Biochemist: What surface does this nanobody cover on its target, the ribosomal silencing factor RsfS from Pelosinus?

Target: MSDTTKTLEEMIVAAAEDKKATDVVVLNVDGVSSVADFYVVCSAKSTIQVQAIADNIEDELKKQGIDLLHKEGHRQGRWILLDFGSGIAHIFVEEEREYYNLERLWGKARAMDSEEQLSENK

Starting nanobody: QVQLVESGGGLVQAGGSLRLSCAASGSISDFPVVGWYRQAPGKQRELVAAIIGEIDKIYADSVKGRFTLSRDNAKNTVYLQMNSLKPEDTAVYYCNVGSRRTYWGQGTQVTVSS

The two are predicted to dock like this:
């Protein structure tokens, strides 16, 4: 019996990092999300790398017997969503990651956050 | 910058229902997140609910079980179905993409009378 078993979260993170995903963050969305316990959010510099990361996550998890339930996002690779049930991976091209900022969205959902609006670079 | 237009507000008695619409000038499949926010007079704008992709929805605790999000890609519209409305739901409701706050439309007024 294995004394160390990788969690779904750990497998997604490892597969993303294997393809050089950057800014990899795990968001605990249990109690907030209608479908998932956590998100893994990460970035890449190009649409090709985004697609490569998404493909690697799907392939590595399939080797572990974990099938993808749903995949969406633009075929150009600006954003890809991979749904594994209790965990969802989001792979963004860097500029889209900054624009949609899922981490900030959760801060607002969990608390009536009065944080001032941050400056924008455009 | 994408244009989002809110509609569907109005005056309704407590316990009633309204459906808000957020219509986008571009394809909503291009937006990983569309969120609904509200602001009552003298209060800060707060997140009400957000739809992420086509599969995940998040709700503020104050509206869970009463409000439901949906999206219609063919109409480029996100809907907020509001049931069992309470006077404390009275606010101007806004939709926006992601967590950015640089673009806010005029919103749609929801007034819930007791």
């Amino acid at each position: 019996m294995s004394d160390t078993t990788k969690t779904l979260e750990e497998m997604i993170v490892a597969a993303a990092e294997d393809k050089k995903a950057t800014d990899v963050v795990v968001l605990n969305v249990d109690g907030v999300s209608s479908v998932a316990d956590f998100y893994v959010v990460c970035s890449a510099k190009s649409t090709i790398q985004v697609q490569a990361i998404a493909d690697n996550i799907e392939d590595e998890l399939k080797k572990q017997g974990i099938d993808l339930l749903h995949k969406e996002g633009h075929r150009q690779g600006r954003w890809i969503l991979l749904d594994f049930g209790s965990g969802i991976a989001h792979i963004f091209v860097e500029e889209e990651r900054e624009y949609y900022n899922l981490e900030r969205l959760w801060g607002k959902a969990r608390a009536m956050d009065s944080e001032e609006q941050l400056s924008e670079n455009k | 910058q994408v244009q989002l237009v809110e509609s569907g507000g109005g005056l309704v008695q407590a316990g009633g229902s309204l459906r808000l619409s957020c219509a986008a000038s571009g394809s909503i499949s291009d937006f990983p997140v569309v969120g609904w926010y509200r602001q009552a007079p003298g209060k800060q704008r707060e997140l009400v609910a957000a739809i992420i992709g086509e599969i995940d929805k998040i709700y503020a605790d104050s509206v869970k079980g009463r409000f439901t999000l949906s999206r219609d890609n063919a109409k480029n519209t996100v809907y907020l179905q509001m049931n069992s409305l309470k006077p404390e739901d009275t606010a101007v409701y806004y939709c926006n993409v992601g967590s950015r706050r640089t673009y806010w439309g005029q919103g749609t007024q929801v007034t819930v009378s007791s």

Structural biologist: It covers target strands carrying Y39, E72 and W79, the loop from G31 to V35, and a helical region including Y100 and L105. Numbering is sequential along each chain, with no antibody scheme. Everything we say about binding comes from computed structures, not measurements.

Biochemist: The first trial makes V33→W in the binder's CDR1, with I52→S and I58→V in CDR2. What happens?

Structural biologist: The variant is expected to be a much weaker binder. V33 rested against target Y100 and L105, I52 against Y39, and I58 against V32, S33 and L105. No reliable pose emerges, so crowding by tryptophan and lost hydrophobic contact are both only possibilities.

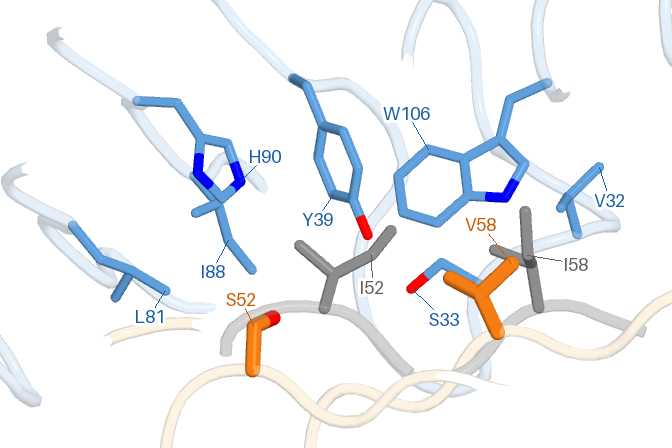
Binder I58→V and I52→S near target V32, S33 and Y39, with old side chains gray, new ones orange and target residues blue. The close-ups each come from a single predicted structure, whose polar contacts are dashed; only those that persist from model to model count as bonds in the text.

Biochemist: And I58→V with Y59→R, both in CDR2?

Structural biologist: That pair is predicted to weaken binding. Valine shortens the side chain lying against target V32 and L105, while arginine adds charge where tyrosine only grazed V32. The placement becomes uncertain, and neither substitution can be singled out.

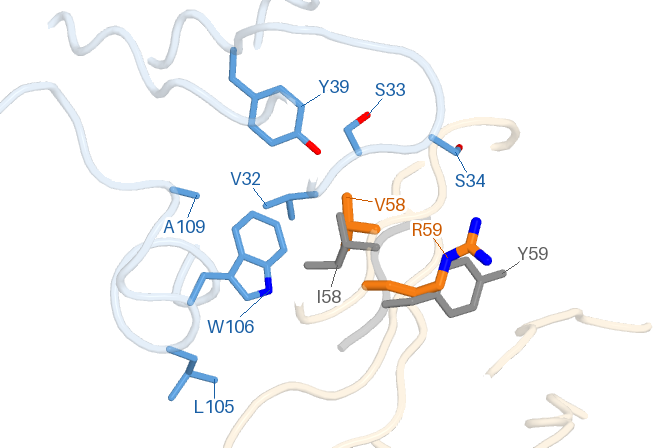
Binder I58→V and Y59→R near target V32, S33 and L105.

Biochemist: What about one substitution in each CDR: P32→Y, E54→N and S99→L?

Structural biologist: We expect a weaker binder. P32 sat against target W79, F92 and Y100, E54's backbone hydrogen-bonded to E72, and S99 bonded to the backbone of N101. Asparagine removes a like-charge pairing with E72, but any benefit is hidden in a variant with no trustworthy pose.

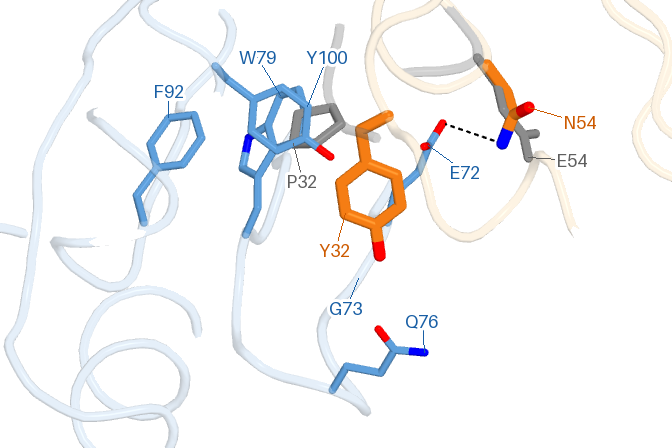
Binder P32→Y and E54→N near target E72, W79 and Y100.

Biochemist: Suppose we combine F31→L in CDR1 with I55→S and D56→S in CDR2.

Structural biologist: This is predicted to weaken binding greatly. F31 only brushed target Y100, but I55 leaned on H70 and D83, and D56 hydrogen-bonded to S33, S34 and Y39. Two short serines may not replace those contacts, though there is no dependable model to check.

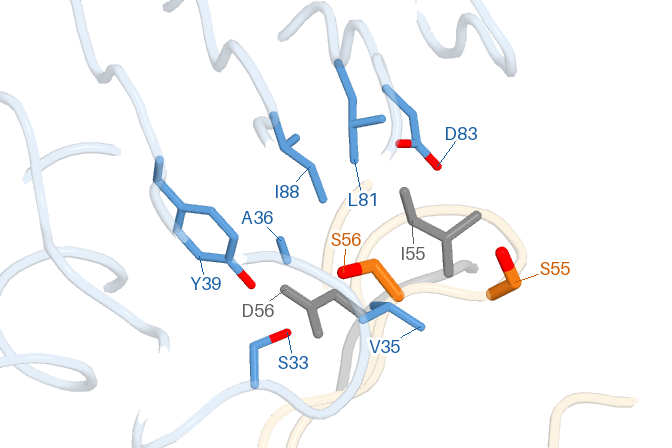
Binder D56→S and I55→S near target S33, Y39 and D83.

Biochemist: How does V33→S fare alone?

Structural biologist: Predicted binding is about unchanged. Valine packed against target Y100 and L105, whereas serine just skims those and L102, and binder I58 loses its L105 contact. That suggests valine contributes little here. The starting design remains our template.

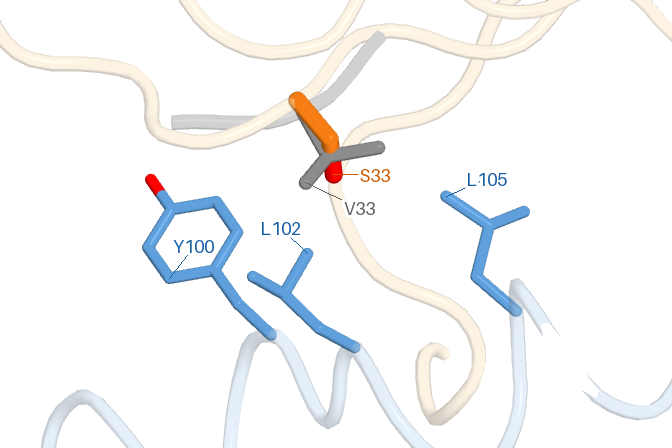
Binder V33→S near target Y100, L102 and L105.

Biochemist: Next come K57→T and Y59→S in CDR2, with G98→Q in CDR3.

Structural biologist: This one is expected to be a stronger binder, and it becomes the template. T57 keeps lysine's backbone hydrogen bonds to target S34. S59 adds a backbone-to-backbone bond with V32, which tyrosine hardly touched. Q98 reaches where glycine could not, packing against Y100 and bonding to the backbones of Y99 and Y100. Binder V33 and I52 also gain contact with W79. The extra hydrogen bonds plausibly help, but the credit belongs to the set.

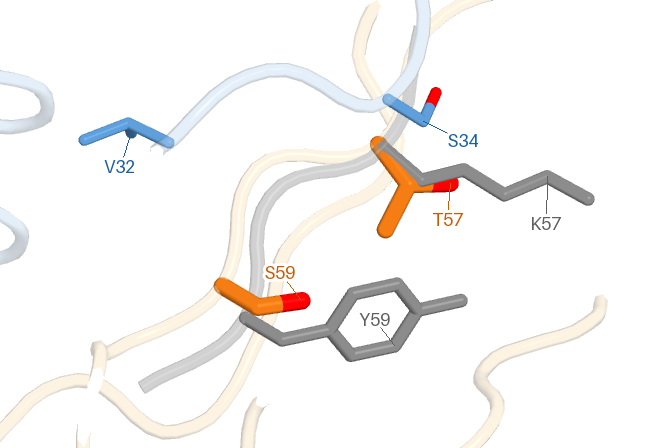
Binder K57→T and Y59→S beside target V32 and S34.

Biochemist: On that template, what do I52→N, G53→N and S99→G do?

Structural biologist: They are predicted to weaken binding sharply, leaving no convincing pose. I52 lay among target Y39, W79 and L105, a hydrophobic setting that probably suits asparagine poorly. G53 was only marginally against E72, and S99 rested on Y100, so changes there could also contribute.

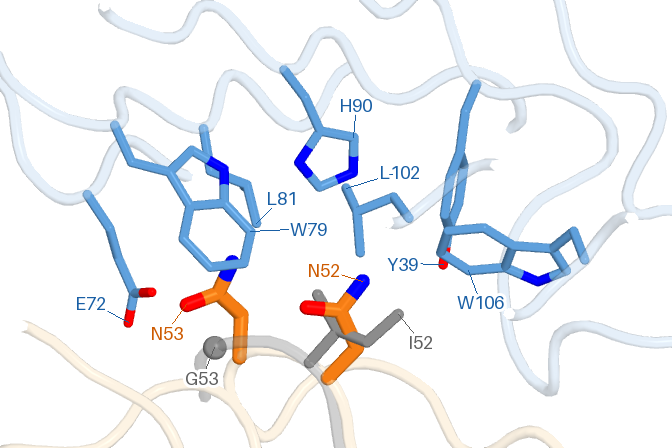
Binder I52→N and G53→N near target Y39, E72 and W79.

Biochemist: And G53→R by itself, in CDR2?

Structural biologist: It is expected to bind about as well as the template, which we keep. Arginine reaches target W79 and L81, while neighbouring binder E54 loses its hydrogen bond and packing with E72. The gains and losses may simply cancel.

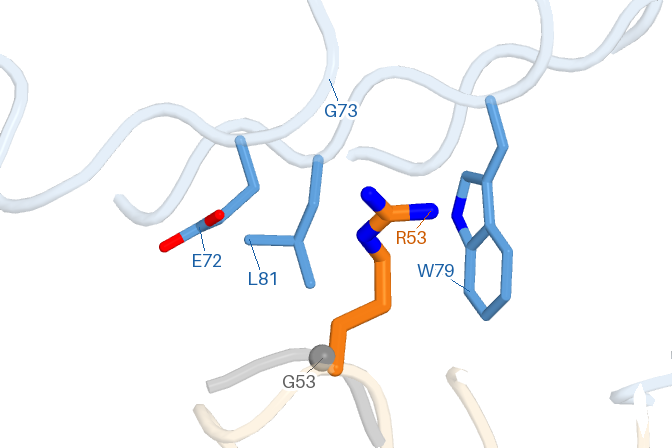
Binder G53→R near target E72, W79 and L81.

Biochemist: What does D56→S do alone?

Structural biologist: That single substitution is predicted to weaken binding severely. Aspartate hydrogen-bonded to target S33, S34 and Y39 while nestling against V35 and I88. Serine is shorter and uncharged, with one side-chain oxygen, so it probably cannot bridge those partners. The variant has no reliable placement.

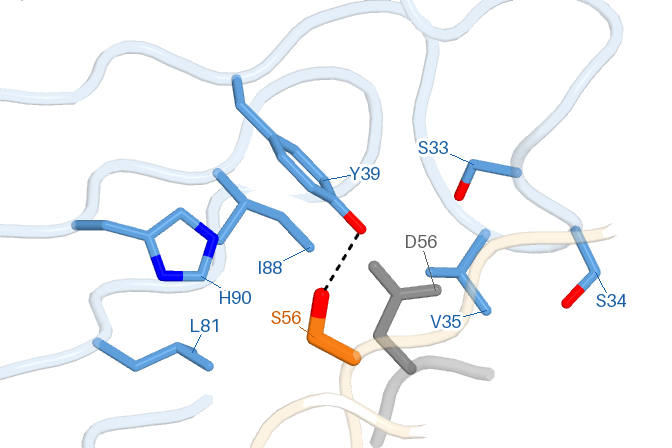
Binder D56→S near target S33, S34 and Y39.

Biochemist: Now take I52→G, D56→Y and S99→W.

Structural biologist: The result is expected to be a far weaker binder, with its pose unresolved. Glycine removes the side chain that met target Y39, W79 and L105. Tyrosine puts a large ring where aspartate made its hydrogen bonds, and tryptophan adds bulk beside Y100. Any of these could be responsible.

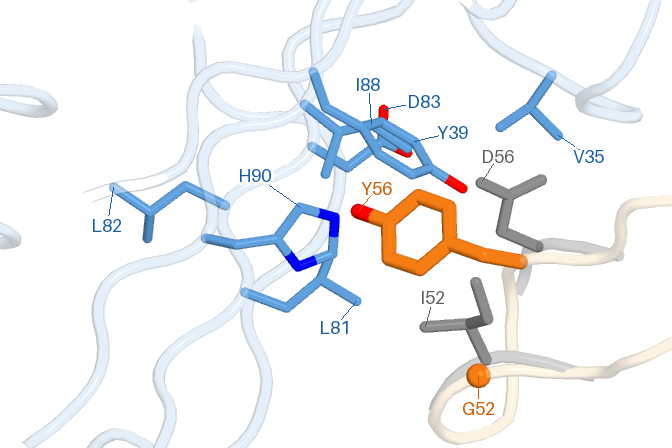
Binder D56→Y and I52→G near target V35, Y39 and I88, with the variant laid onto the earlier design's pose.

Biochemist: How about P32→M, I52→K and I55→H?

Structural biologist: Together they are predicted to weaken binding greatly. P32 touched target W79 and Y100, and I55 touched H70 and D83. Lysine would bring charge into I52's hydrophobic surroundings, which is usually costly, but without a credible pose that remains an inference.

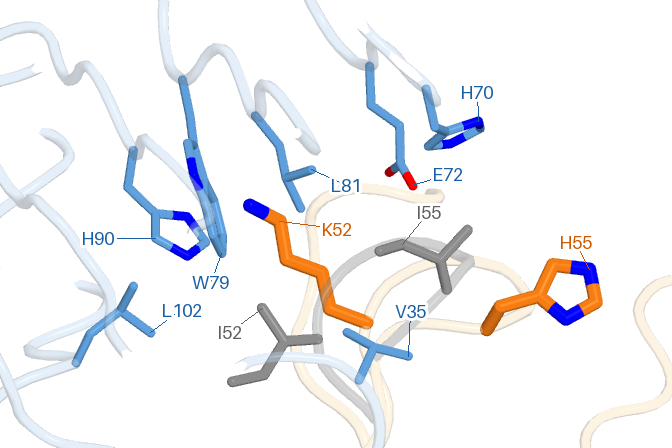
Binder I52→K and I55→H near target H70, W79 and L81, with the variant laid onto the earlier design's pose.

Biochemist: What if I52→L accompanies two reversions, T57→K and Q98→G?

Structural biologist: We expect a much weaker binder. The pose shifts, and L52 meets target L102 and W106 instead of Y39, W79 and L105. K57 retains the backbone bonds to S34, but G98 has no stable contact, and binder S59 loses its bond to V32. With the reversions present, we cannot blame leucine alone.

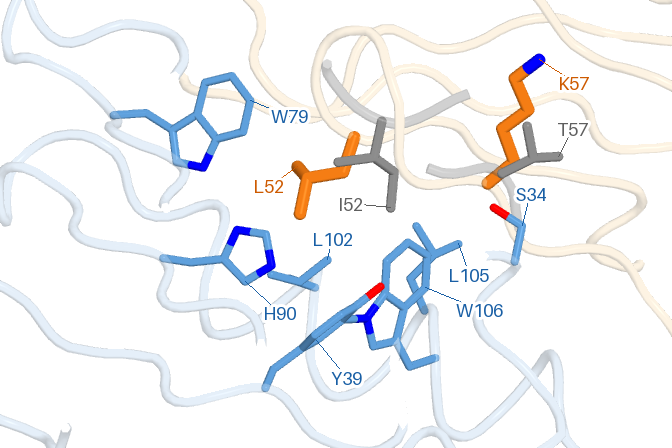
Binder I52→L and T57→K near target S34, Y39 and W106.

Biochemist: And I58→L alone?

Structural biologist: It is predicted to strengthen binding and is carried forward. Leucine touches the same target residues as isoleucine: V32, S33 and L105. Elsewhere, binder D56 gains a bond to the backbone of V35, while I52 loses contact with L105 and Q98 stops packing on Y100. Leucine's branching may fit better, but the contacts do not clearly explain the gain.

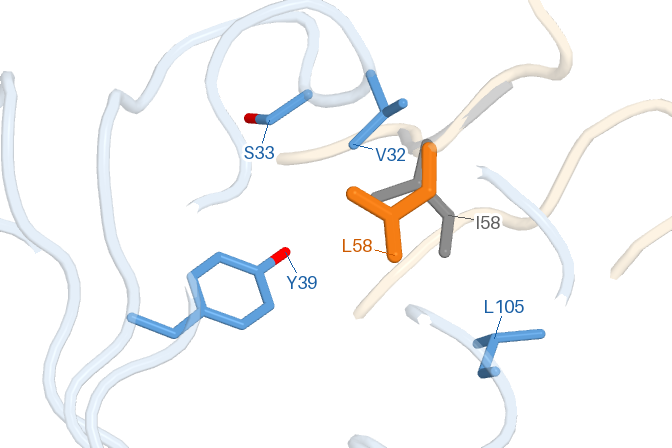
Binder I58→L near target V32, S33 and L105.

Biochemist: What happens with F31→L and P32→N in CDR1?

Structural biologist: The pair is expected to give a stronger binder, making this the new template. F31 had no lasting contact, whereas L31 settles against target E72, W79, I80 and L81. N32 only grazes W79, giving up proline's packing there and on Y100. Binder I52 gains contact with Y39 and L105, though D56 loses its bonds to S34. Replacing proline may free the loop to seat leucine, but neither substitution appears alone.

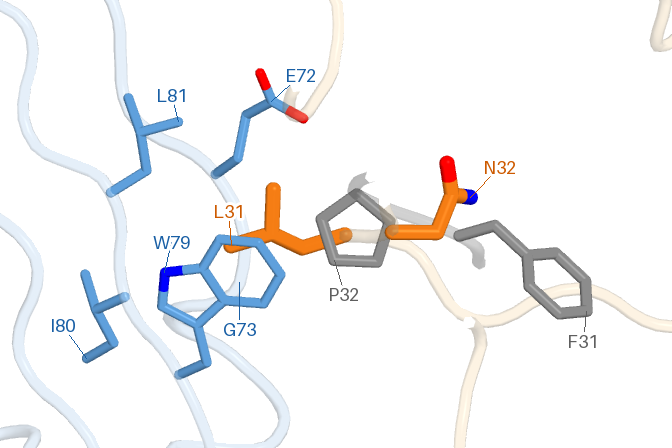
Binder F31→L and P32→N near target E72, W79, I80 and L81, with the old binder laid onto the new pose.

Biochemist: On this template, how do G53→R and S99→G fare?

Structural biologist: They are predicted to weaken binding. Where glycine hardly touched target E72, R53 forms a salt bridge, packs against W79 and L81, and bonds to W79's backbone. G99 gains a backbone bond to target Y99. However, binder L31 loses E72, W79 and I80, suggesting that arginine competes for its patch.

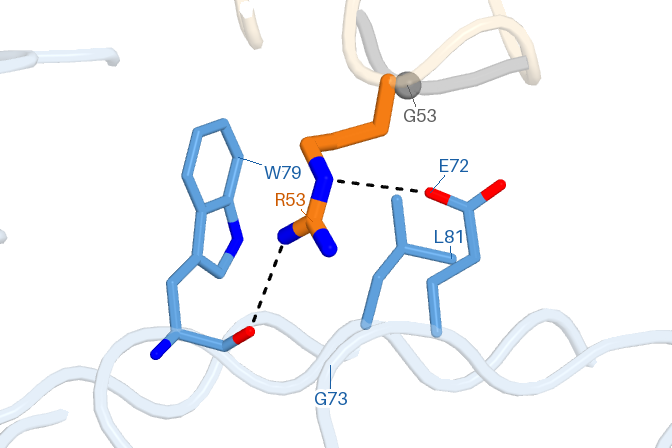
Binder G53→R, from the paired substitution, near target E72, W79 and L81.

Biochemist: And G53→R here with S99 left in place?

Structural biologist: That is expected to be a far weaker binder than the template. Arginine makes the same contacts and L31 loses the same ones, despite binder N32 gaining contact with target W79 and Y100. So S99→G apparently softened the loss. Arginine was neutral alongside F31 and P32, probably because it had no well-seated leucine to displace.

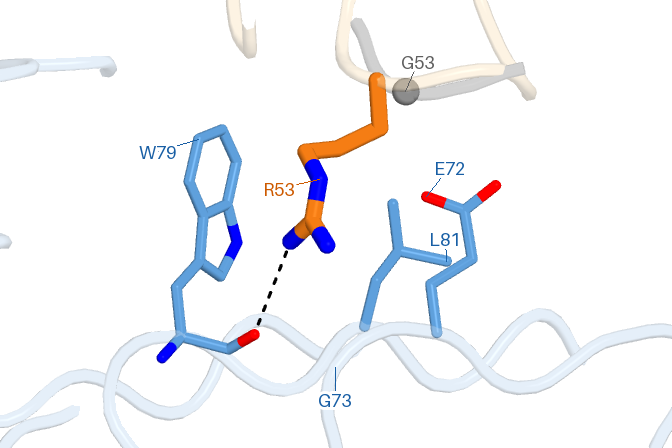
Binder G53→R alone near target E72, W79 and L81.

Biochemist: What about E54→N, D56→A and S99→I?

Structural biologist: These are predicted to weaken binding greatly. N54 replaces a like-charge pairing with an added hydrogen bond to target E72, and I99, like serine, only skims Y99 and Y100. But A56 keeps just its packing against Y39, losing aspartate's hydrogen bonds, and binder T57 loses its bonds to S34. Given the earlier D56→S result, alanine is the likeliest cause.

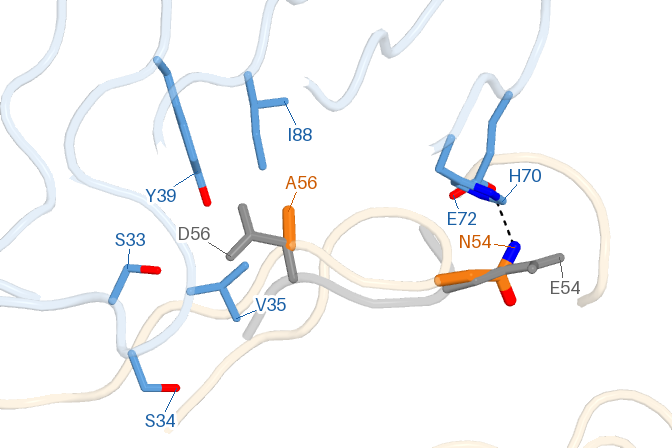
Binder D56→A and E54→N near target S33, Y39 and E72.

Biochemist: Which design comes out best overall?

Structural biologist: The template carrying F31→L, P32→N, K57→T, I58→L, Y59→S and G98→Q. It is expected to be a much stronger binder than the start, and its interface is modelled with confidence.

Final nanobody: QVQLVESGGGLVQAGGSLRLSCAASGSISDLNVVGWYRQAPGKQRELVAAIIGEIDTLSADSVKGRFTLSRDNAKNTVYLQMNSLKPEDTAVYYCNVQSRRTYWGQGTQVTVSS

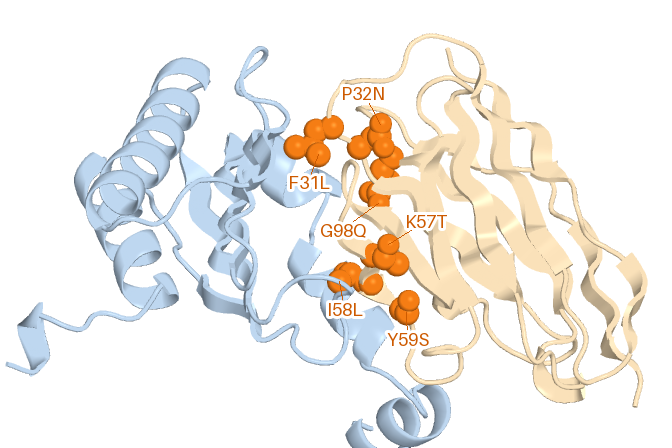
The whole final complex, with the target pale blue, the binder pale orange and side chains that differ from the start as orange spheres.

Biochemist: So what does this target want from a binder?

Structural biologist: The predictions favor a CDR2 anchored by aspartate at 56, hydrogen-bonded to target S33 and Y39, with the backbone of T57 and S59 paired to target S34 and V32. They favor hydrophobic side chains around it: leucine at 58 against V32 and L105, and isoleucine at 52 among Y39, W79 and L105, although 52 was never changed alone.

In CDR1 they favor L31 with N32, placing leucine against target W79, I80 and L81, while binder position 33 tolerated serine in the starting design. In CDR3, glutamine at 98 can reach the backbone of target Y99, though its benefit is seen only as part of a set.

They argue against replacing D56, and against arginine at 53 once L31 occupies that patch. Even a new salt bridge can lower predicted affinity when it comes at the cost of good packing.